The target is an ArsR-type helix-turn-helix domain protein from Bacillus. Its site is a largely helical surface mixing hydrophobic and charged side chains, and the design facing it is a 64-residue, three-helix minibinder.

Target sequence: MKNAFYTNPKELERVAEVVRALAHPVRLQIVRQIIKNNSLNVSELQRYLAIPQPTVSQYLGKLKLHKVVACERKGLEVFYRVDDEKVKQTLKILIG

Starting binder: SEAARRALERDFRRTRALYEKSASEETWEELDAAEDGPEMQEFTRAILRMYLRVFEGIDPDDLQ

Here is the predicted structure of the unmutated complex.
Amino acid sequence: MKNAFYTNPKELERVAEVVRALAHPVRLQIVRQIIKNNSLNVSELQRYLAIPQPTVSQYLGKLKLHKVVACERKGLEVFYRVDDEKVKQTLKILIG
Amino acid sequence: SEAARRALERDFRRTRALYEKSASEETWEELDAAEDGPEMQEFTRAILRMYLRVFEGIDPDDLQ
Repeated sequence: MKNAFYTNPKELERVAEVVRALAHPVRLQIVRQIIKNNSLNVSELQRYLAIPQPTVSQYLGKLKLHKVVACERKGLEVFYRVDDEKVKQTLKILIG
Repeated sequence: SEAARRALERDFRRTRALYEKSASEETWEELDAAEDGPEMQEFTRAILRMYLRVFEGIDPDDLQ
């Protein structure tokens, strides 16, 4: 039976990036809160999750690096959102 | 295809259980420091298995 280890290397790299970014309870909660609220900035995430702002910023940086979240400047603030439907479905399966 | 569905359900339950265990911990510093530890590696593997089954149509048991 053929298996998927012959999958396109670029596609496999994307899967690995997404999984690495999501495989942490704190990062999963950040992504969940952004999805639930459509978009959030760092201060809102800090308040919702009760974790220090530098920690939220570090995790957002990792999520952005792997393109799990996207950001948009609105005035002086940067807001984060999730556009990837596979990411949204992963969160729904994992934690609802 | 029923065997595939049961395997998918087992992978989902495993992943959810690992998340819930990790999420019950009180210190974010301990979770961050343990990122390369065996529990987090198991969590990463569980999410990868689920992702492959759901979105790529890949049976991860065939990758060994």

All structures and binding effects here are model predictions, not experimental findings. Each candidate is built on the best design so far, the incumbent, and its substitutions carry forward only if it takes over.

Problem: Binder Leu52, in helix 3, has no steady target contact. Is a colleague right to suspect that p.Leu52Phe weakens binding?

Solution: Yes, predicted binding is weaker. No reliable pose emerges, so contacts cannot explain why.

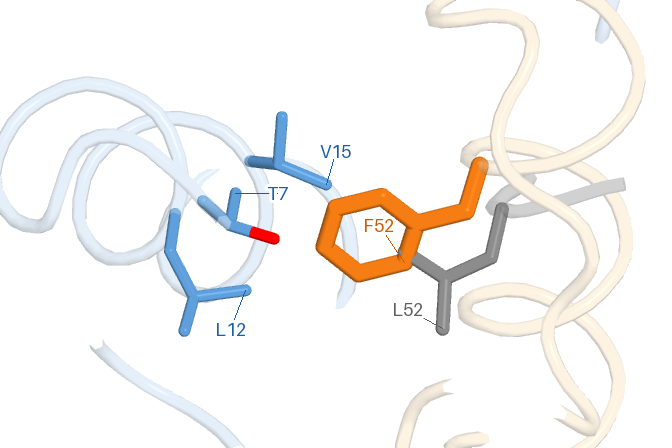
p.Leu52Phe, old side chain gray and new orange, with target Thr7, Leu12 and Val15 in blue. The close-ups each come from a single predicted structure, whose polar contacts are dashed; the text goes by what most predictions agree on, which may be fewer bonds.

Problem: Binder Tyr51, in helix 3, rests against target Val15, Val18, Val19 and Lys86. Does p.Tyr51Thr compromise binding?

Solution: Yes, the model says so. The pose is uncertain, but threonine is probably too short to cover this patch.

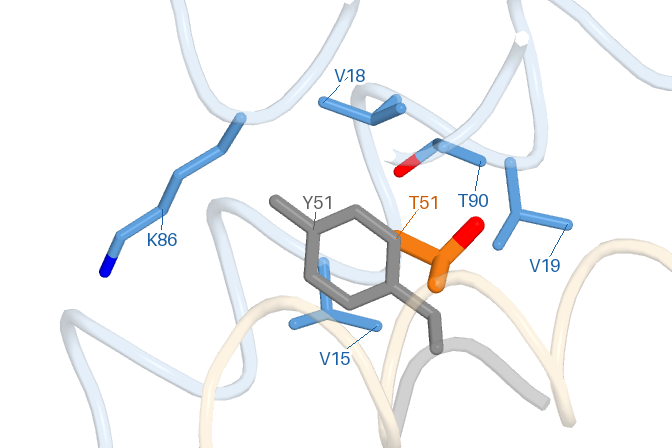
p.Tyr51Thr with target Val15, Val18, Val19 and Lys86.

Problem: Binder Phe12, in helix 1, meets target Ile93. Is the binder worse after p.Phe12Ile?

Solution: No, it is predicted to bind far better and becomes the incumbent. Isoleucine keeps the contact, while binder Arg16 gains target Leu94 and binder Tyr19 loses its hydrogen bond to target Gln29. A smaller side chain may let the helix settle more comfortably.

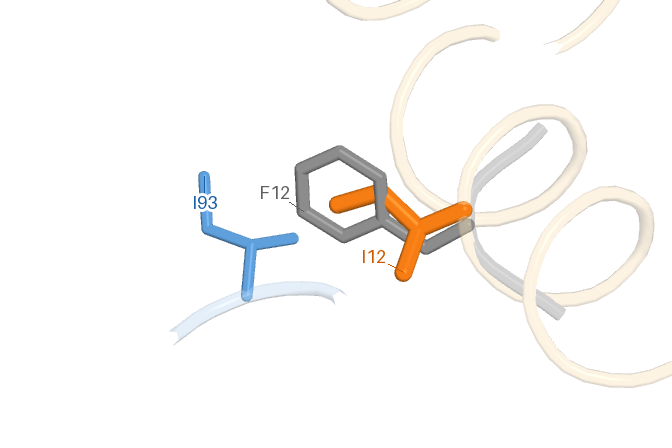
p.Phe12Ile with target Ile93.

Problem: Binder Ala23, in helix 1, grazes target Gln29. In helix 3, Tyr51 meets target Val15, Val19 and Lys86, Val54 meets target Ile93, and Phe55 meets target Lys86 and Gln89. Is it true that p.Ala23Gly + p.Tyr51Phe + p.Val54Ala + p.Phe55Pro binds more poorly?

Solution: Yes, predicted binding is far poorer, with no dependable pose. Glycine and proline may destabilize the helices, though no single substitution can be blamed.

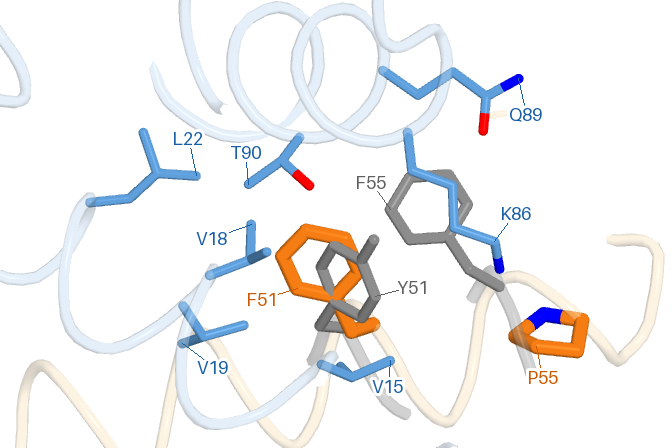
p.Tyr51Phe + p.Phe55Pro with target Val15, Val19, Lys86 and Gln89.

Problem: Binder Ile47, in helix 3, touches target Val19, Ala23 and Leu94. Does p.Ile47Phe compromise binding?

Solution: No, it is a predicted improvement and takes over. The ring keeps those contacts and adds target Leu22, Leu28 and Thr90, apparently filling a hydrophobic hollow more fully.

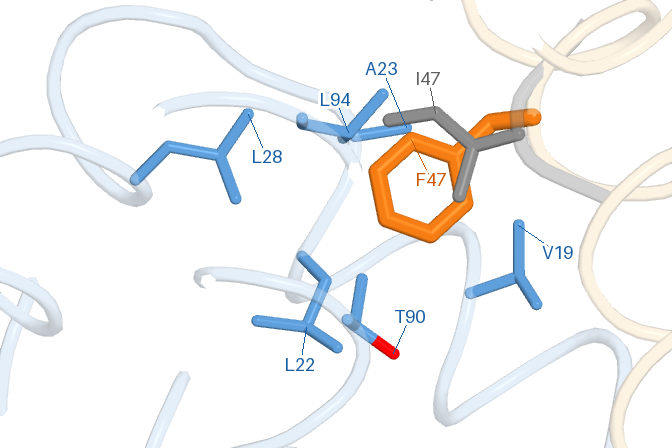
p.Ile47Phe with target Val19, Leu22, Leu28 and Thr90.

Problem: Binder Asp62, in the terminal loop, has no lasting target contact. Is the binder worse after p.Asp62Ser?

Solution: No, predicted binding is about the same, so the incumbent stays. Serine only brushes target Tyr6, probably too lightly to matter.

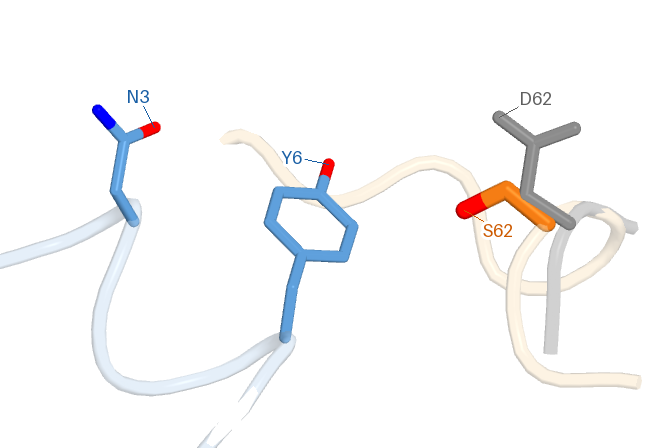
p.Asp62Ser with target Asn3 and Tyr6.

Problem: Binder Val54, in helix 3, leans on target Ile93. Is a colleague right that p.Val54Lys weakens binding?

Solution: Yes, computed binding is far weaker. Lysine still reaches Ile93, but the pose shifts and binder Ile12, Thr15 and Arg16 lose contacts with target Ile93 and Leu94. This greasy patch probably accommodates charge poorly.

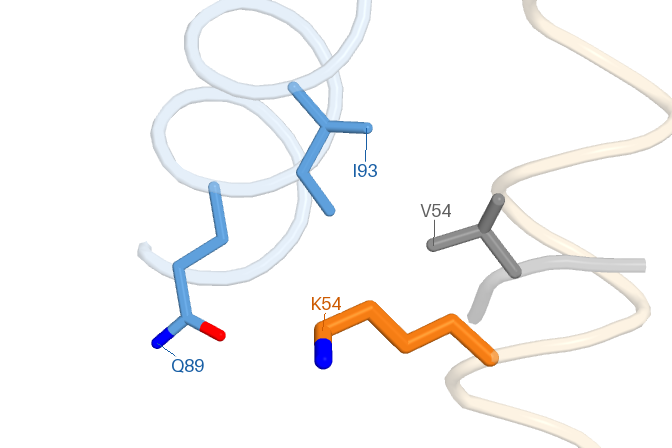
p.Val54Lys with target Gln89 and Ile93.

Problem: Binder Trp28, in helix 2, covers target Ile51, Pro52 and Thr55. Does p.Trp28Val compromise binding?

Solution: Yes, predicted binding suffers. Valine touches target Tyr59 instead, and binder Leu31 loses its backbone hydrogen bond to target His24. Removing the large ring seems to reseat helix 2 unfavorably in this design.

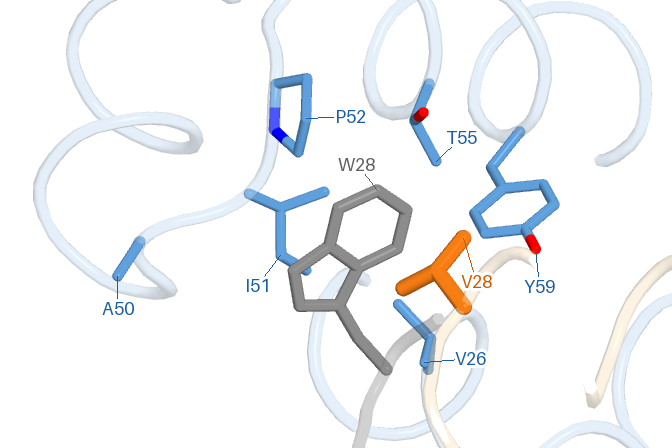
p.Trp28Val with target Ile51, Pro52, Thr55 and Tyr59.

Problem: In binder helix 1, Arg16 hydrogen-bonds to target Ile93's backbone and touches target Leu94, while Tyr19 meets target Pro25, Leu28 and Ile95. Binder Glu20 and Pro38 lack steady contacts. Is the binder worse after p.Arg16Glu + p.Tyr19Phe + p.Glu20Arg + p.Pro38Glu?

Solution: Yes, it is expected to bind worse. Binder Phe19 keeps the ring's contacts and positions 20 and 38 remain uninvolved, but Glu16 loses the hydrogen bond and only skims target Leu94. That reduced packing may contribute.

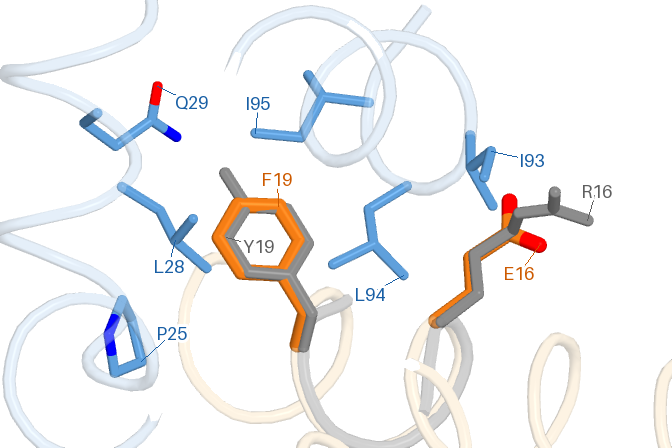
p.Arg16Glu + p.Tyr19Phe with target Pro25, Leu28, Ile93 and Leu94.

Problem: Binder Ser22 touches target Pro25, and the binder's loop residue Glu35 forms salt bridges with target Arg27 and Lys62. In helix 3, Phe47 fills the hollow and Met50 meets target Leu94. Is it true that p.Ser22Asn + p.Glu35Ser + p.Phe47Met + p.Met50Ile binds more poorly?

Solution: Yes, far more poorly in the model. Both salt bridges vanish, binder Met47 reaches less of the hollow, and Asn22 and Ile50 make only glancing contact. The losses plausibly add up.

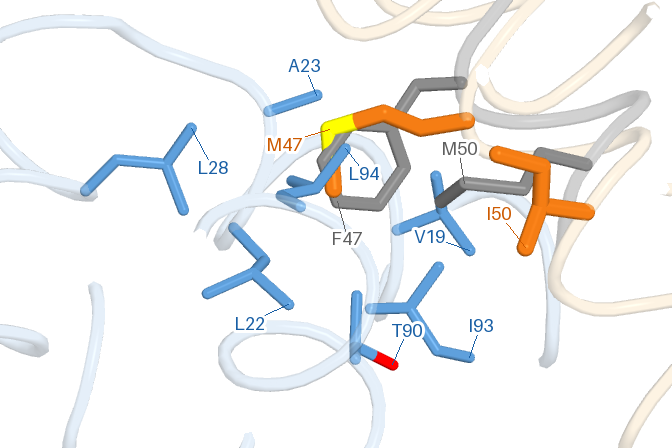
p.Phe47Met + p.Met50Ile with target Leu22, Ala23, Ile93 and Leu94.

Problem: Binder Ile12 sits against target Ile93. Does p.Ile12Thr compromise binding?

Solution: No, it is predicted to match the incumbent, which stays. Threonine scarcely reaches Ile93, suggesting that the earlier gain here came from shedding phenylalanine's bulk.

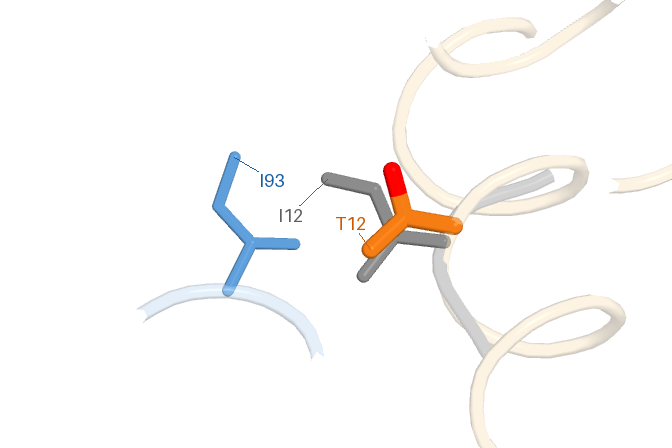
p.Ile12Thr with target Ile93.

Problem: Binder Ser22 touches target Pro25, while the binder's loop residue Glu26 has no steady partner. In helix 2, Trp28 covers target Ile51, Pro52 and Thr55, and Asp32 hydrogen-bonds to target Tyr59. Is the binder worse after p.Ser22Leu + p.Glu26Lys + p.Trp28Val + p.Asp32Arg?

Solution: No, predicted binding improves, and all four carry forward. Binder Leu22 meets target Pro25, and Val28 meets target Val26 and Ile51. Binder Lys26 stays free, and Arg32 trades the hydrogen bond for faint contacts. Since p.Trp28Val alone fares worse, its companions presumably compensate, though the contacts do not show how.

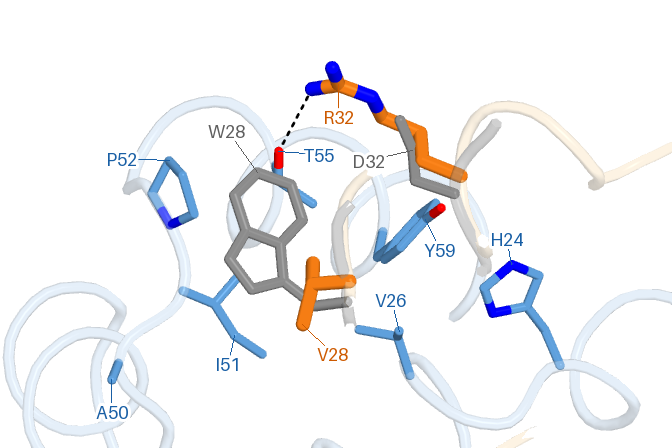
p.Trp28Val + p.Asp32Arg with target Val26, Ile51, Thr55 and Tyr59.

Problem: Binder Phe47 contacts target Val19, Leu22, Ala23, Leu28, Thr90 and Leu94. Is a colleague right that p.Phe47Leu weakens binding?

Solution: No, computed binding is comparable, and Phe47 stays. Leucine gives up target Leu28 and Thr90 but, unlike isoleucine, reaches target Leu22. Shape may matter more here than aromaticity.

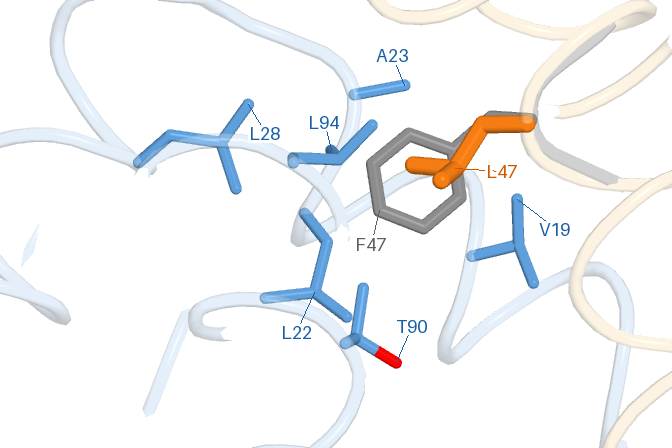
p.Phe47Leu with target Val19, Leu22, Ala23 and Leu94.

Problem: Binder Leu31, in helix 2, touches target Pro25 and Val26, and its backbone hydrogen-bonds to target His24. Does p.Leu31Val compromise binding?

Solution: No, modelled binding is level, and the incumbent stays. Valine keeps the packing but loses the hydrogen bond. Binder Glu35 swaps its salt bridges for a hydrogen bond to His24, and binder Arg32 gains one to target Gln58, perhaps offsetting the losses.

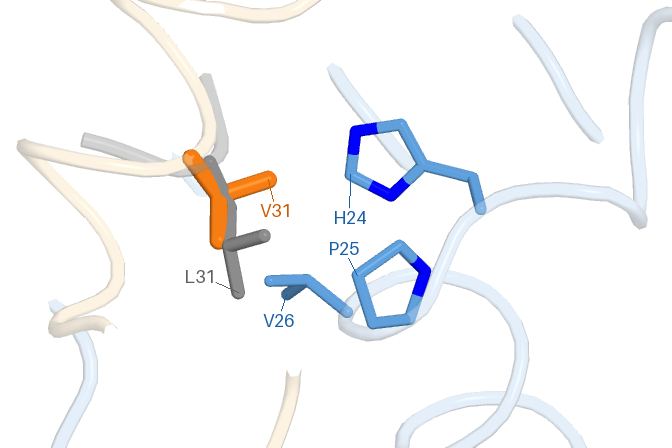
p.Leu31Val with target His24, Pro25 and Val26.

Problem: Binder Tyr51 lies across target Val15, Val19 and Lys86. Is the binder worse after p.Tyr51Met?

Solution: Yes, it is predicted to bind worse. Methionine meets target Val18, Val19 and Thr90, and binder Glu56 loses its salt bridge to target Lys86. With threonine also falling short, this patch appears to prefer a broad ring.

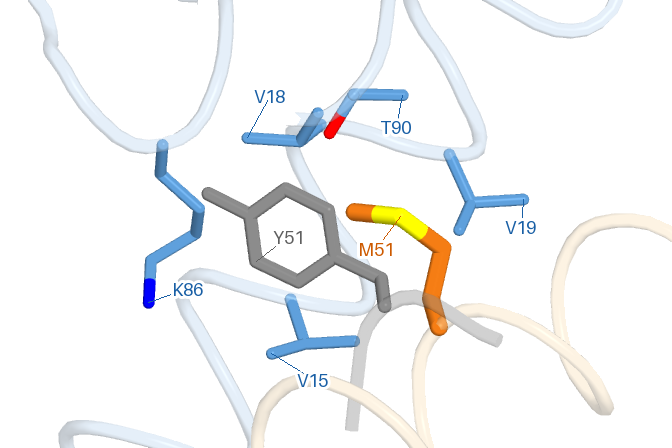
p.Tyr51Met with target Val15, Val18, Val19, Lys86 and Thr90.

Problem: Binder Leu22, in helix 1, rests on target Pro25. Is it true that p.Leu22Pro binds more poorly?

Solution: Yes, predicted binding is far weaker. Proline makes no steady contact, and binder Leu31 loses its hydrogen bond to target His24. Lacking a backbone amide hydrogen, proline probably distorts the helix.

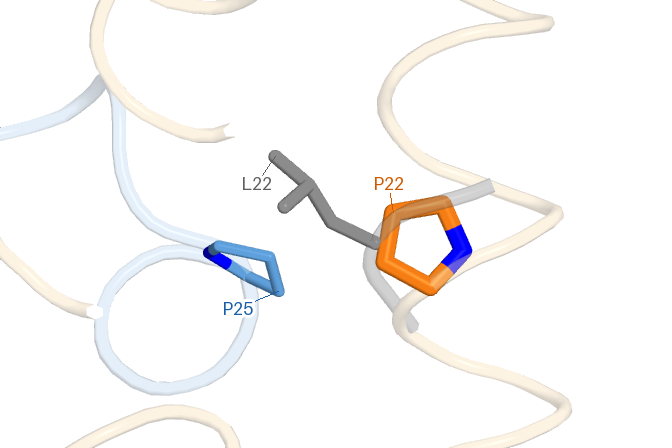
p.Leu22Pro with target Pro25.

Problem: Binder Arg16 hydrogen-bonds to target Ile93's backbone and lies against target Leu94. Does p.Arg16Lys compromise binding?

Solution: No, expected binding is similar, and Arg16 stays. Lysine keeps only the Leu94 contact, suggesting that the hydrogen bond is dispensable.

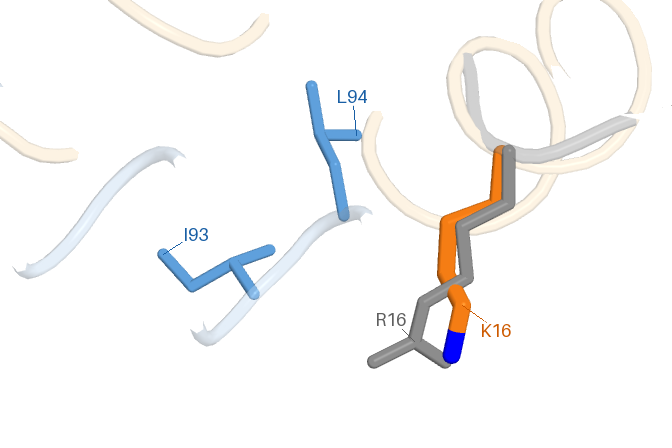
p.Arg16Lys with target Ile93 and Leu94.

Problem: Binder Leu22 touches target Pro25. In helix 3, Phe43 meets target Ala23, His24, Pro25 and Leu28, Leu52 now meets target Phe5 and Leu12, and Phe55 meets target Lys86 and Gln89. Is the binder worse after p.Leu22Tyr + p.Phe43Val + p.Leu52Val + p.Phe55Ser?

Solution: Yes, predicted binding is far worse, and no trustworthy pose remains. Shrinking three hydrophobic side chains probably strips helix 3 of packing, though individual effects cannot be separated.

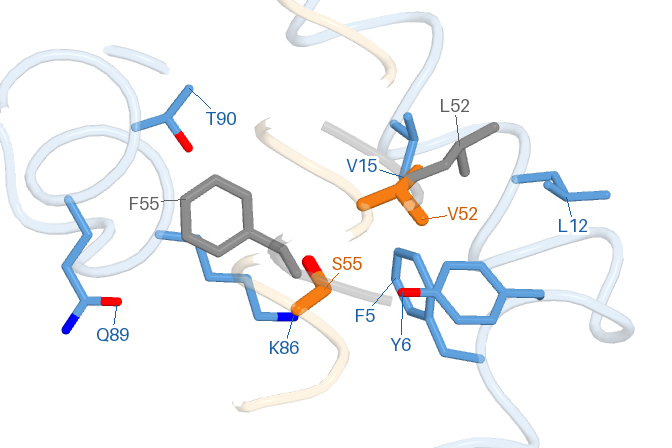
p.Leu52Val + p.Phe55Ser with target Phe5, Leu12, Lys86 and Gln89.

The best design overall carries p.Phe12Ile + p.Ser22Leu + p.Glu26Lys + p.Trp28Val + p.Asp32Arg + p.Ile47Phe. It is predicted to bind far better than the start, with a confidently modelled interface.

Final binder: SEAARRALERDIRRTRALYEKLASEKTVEELRAAEDGPEMQEFTRAFLRMYLRVFEGIDPDDLQ

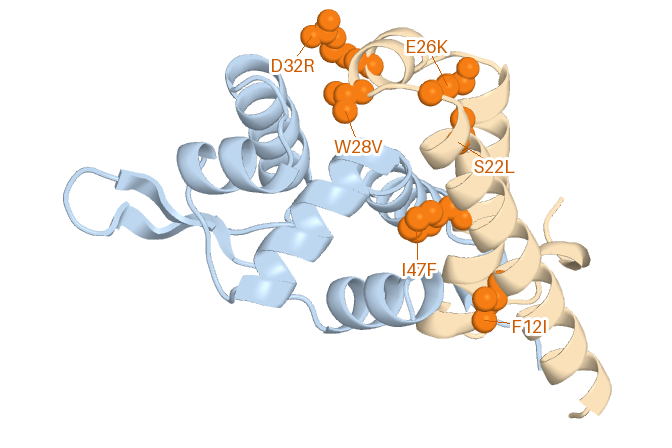
The final complex, with the target pale blue, the binder pale orange and side chains that differ from the start as orange spheres.

The predictions favor a hydrophobic face on binder helix 3, laid over target Val15, Val19, Leu22, Ala23, Ile93 and Leu94. On that face they prefer phenylalanine or leucine at 47, tyrosine over threonine or methionine at 51, and valine over lysine at 54. Binder Phe43 and Phe55 extend the packing, although neither is tested alone.

Around this core, the favored binder has a compact isoleucine or threonine at 12, arginine or lysine at 16, and leucine or valine at 31. Its Leu22, Lys26, Val28 and Arg32 are supported only as a set. Its Glu35 pairs with target Arg27 and Lys62, though other polar contacts may stand in. The predictions argue against phenylalanine at 12 or 52, lysine at 54, proline in the contacting helices, and trimming several large interface side chains at once.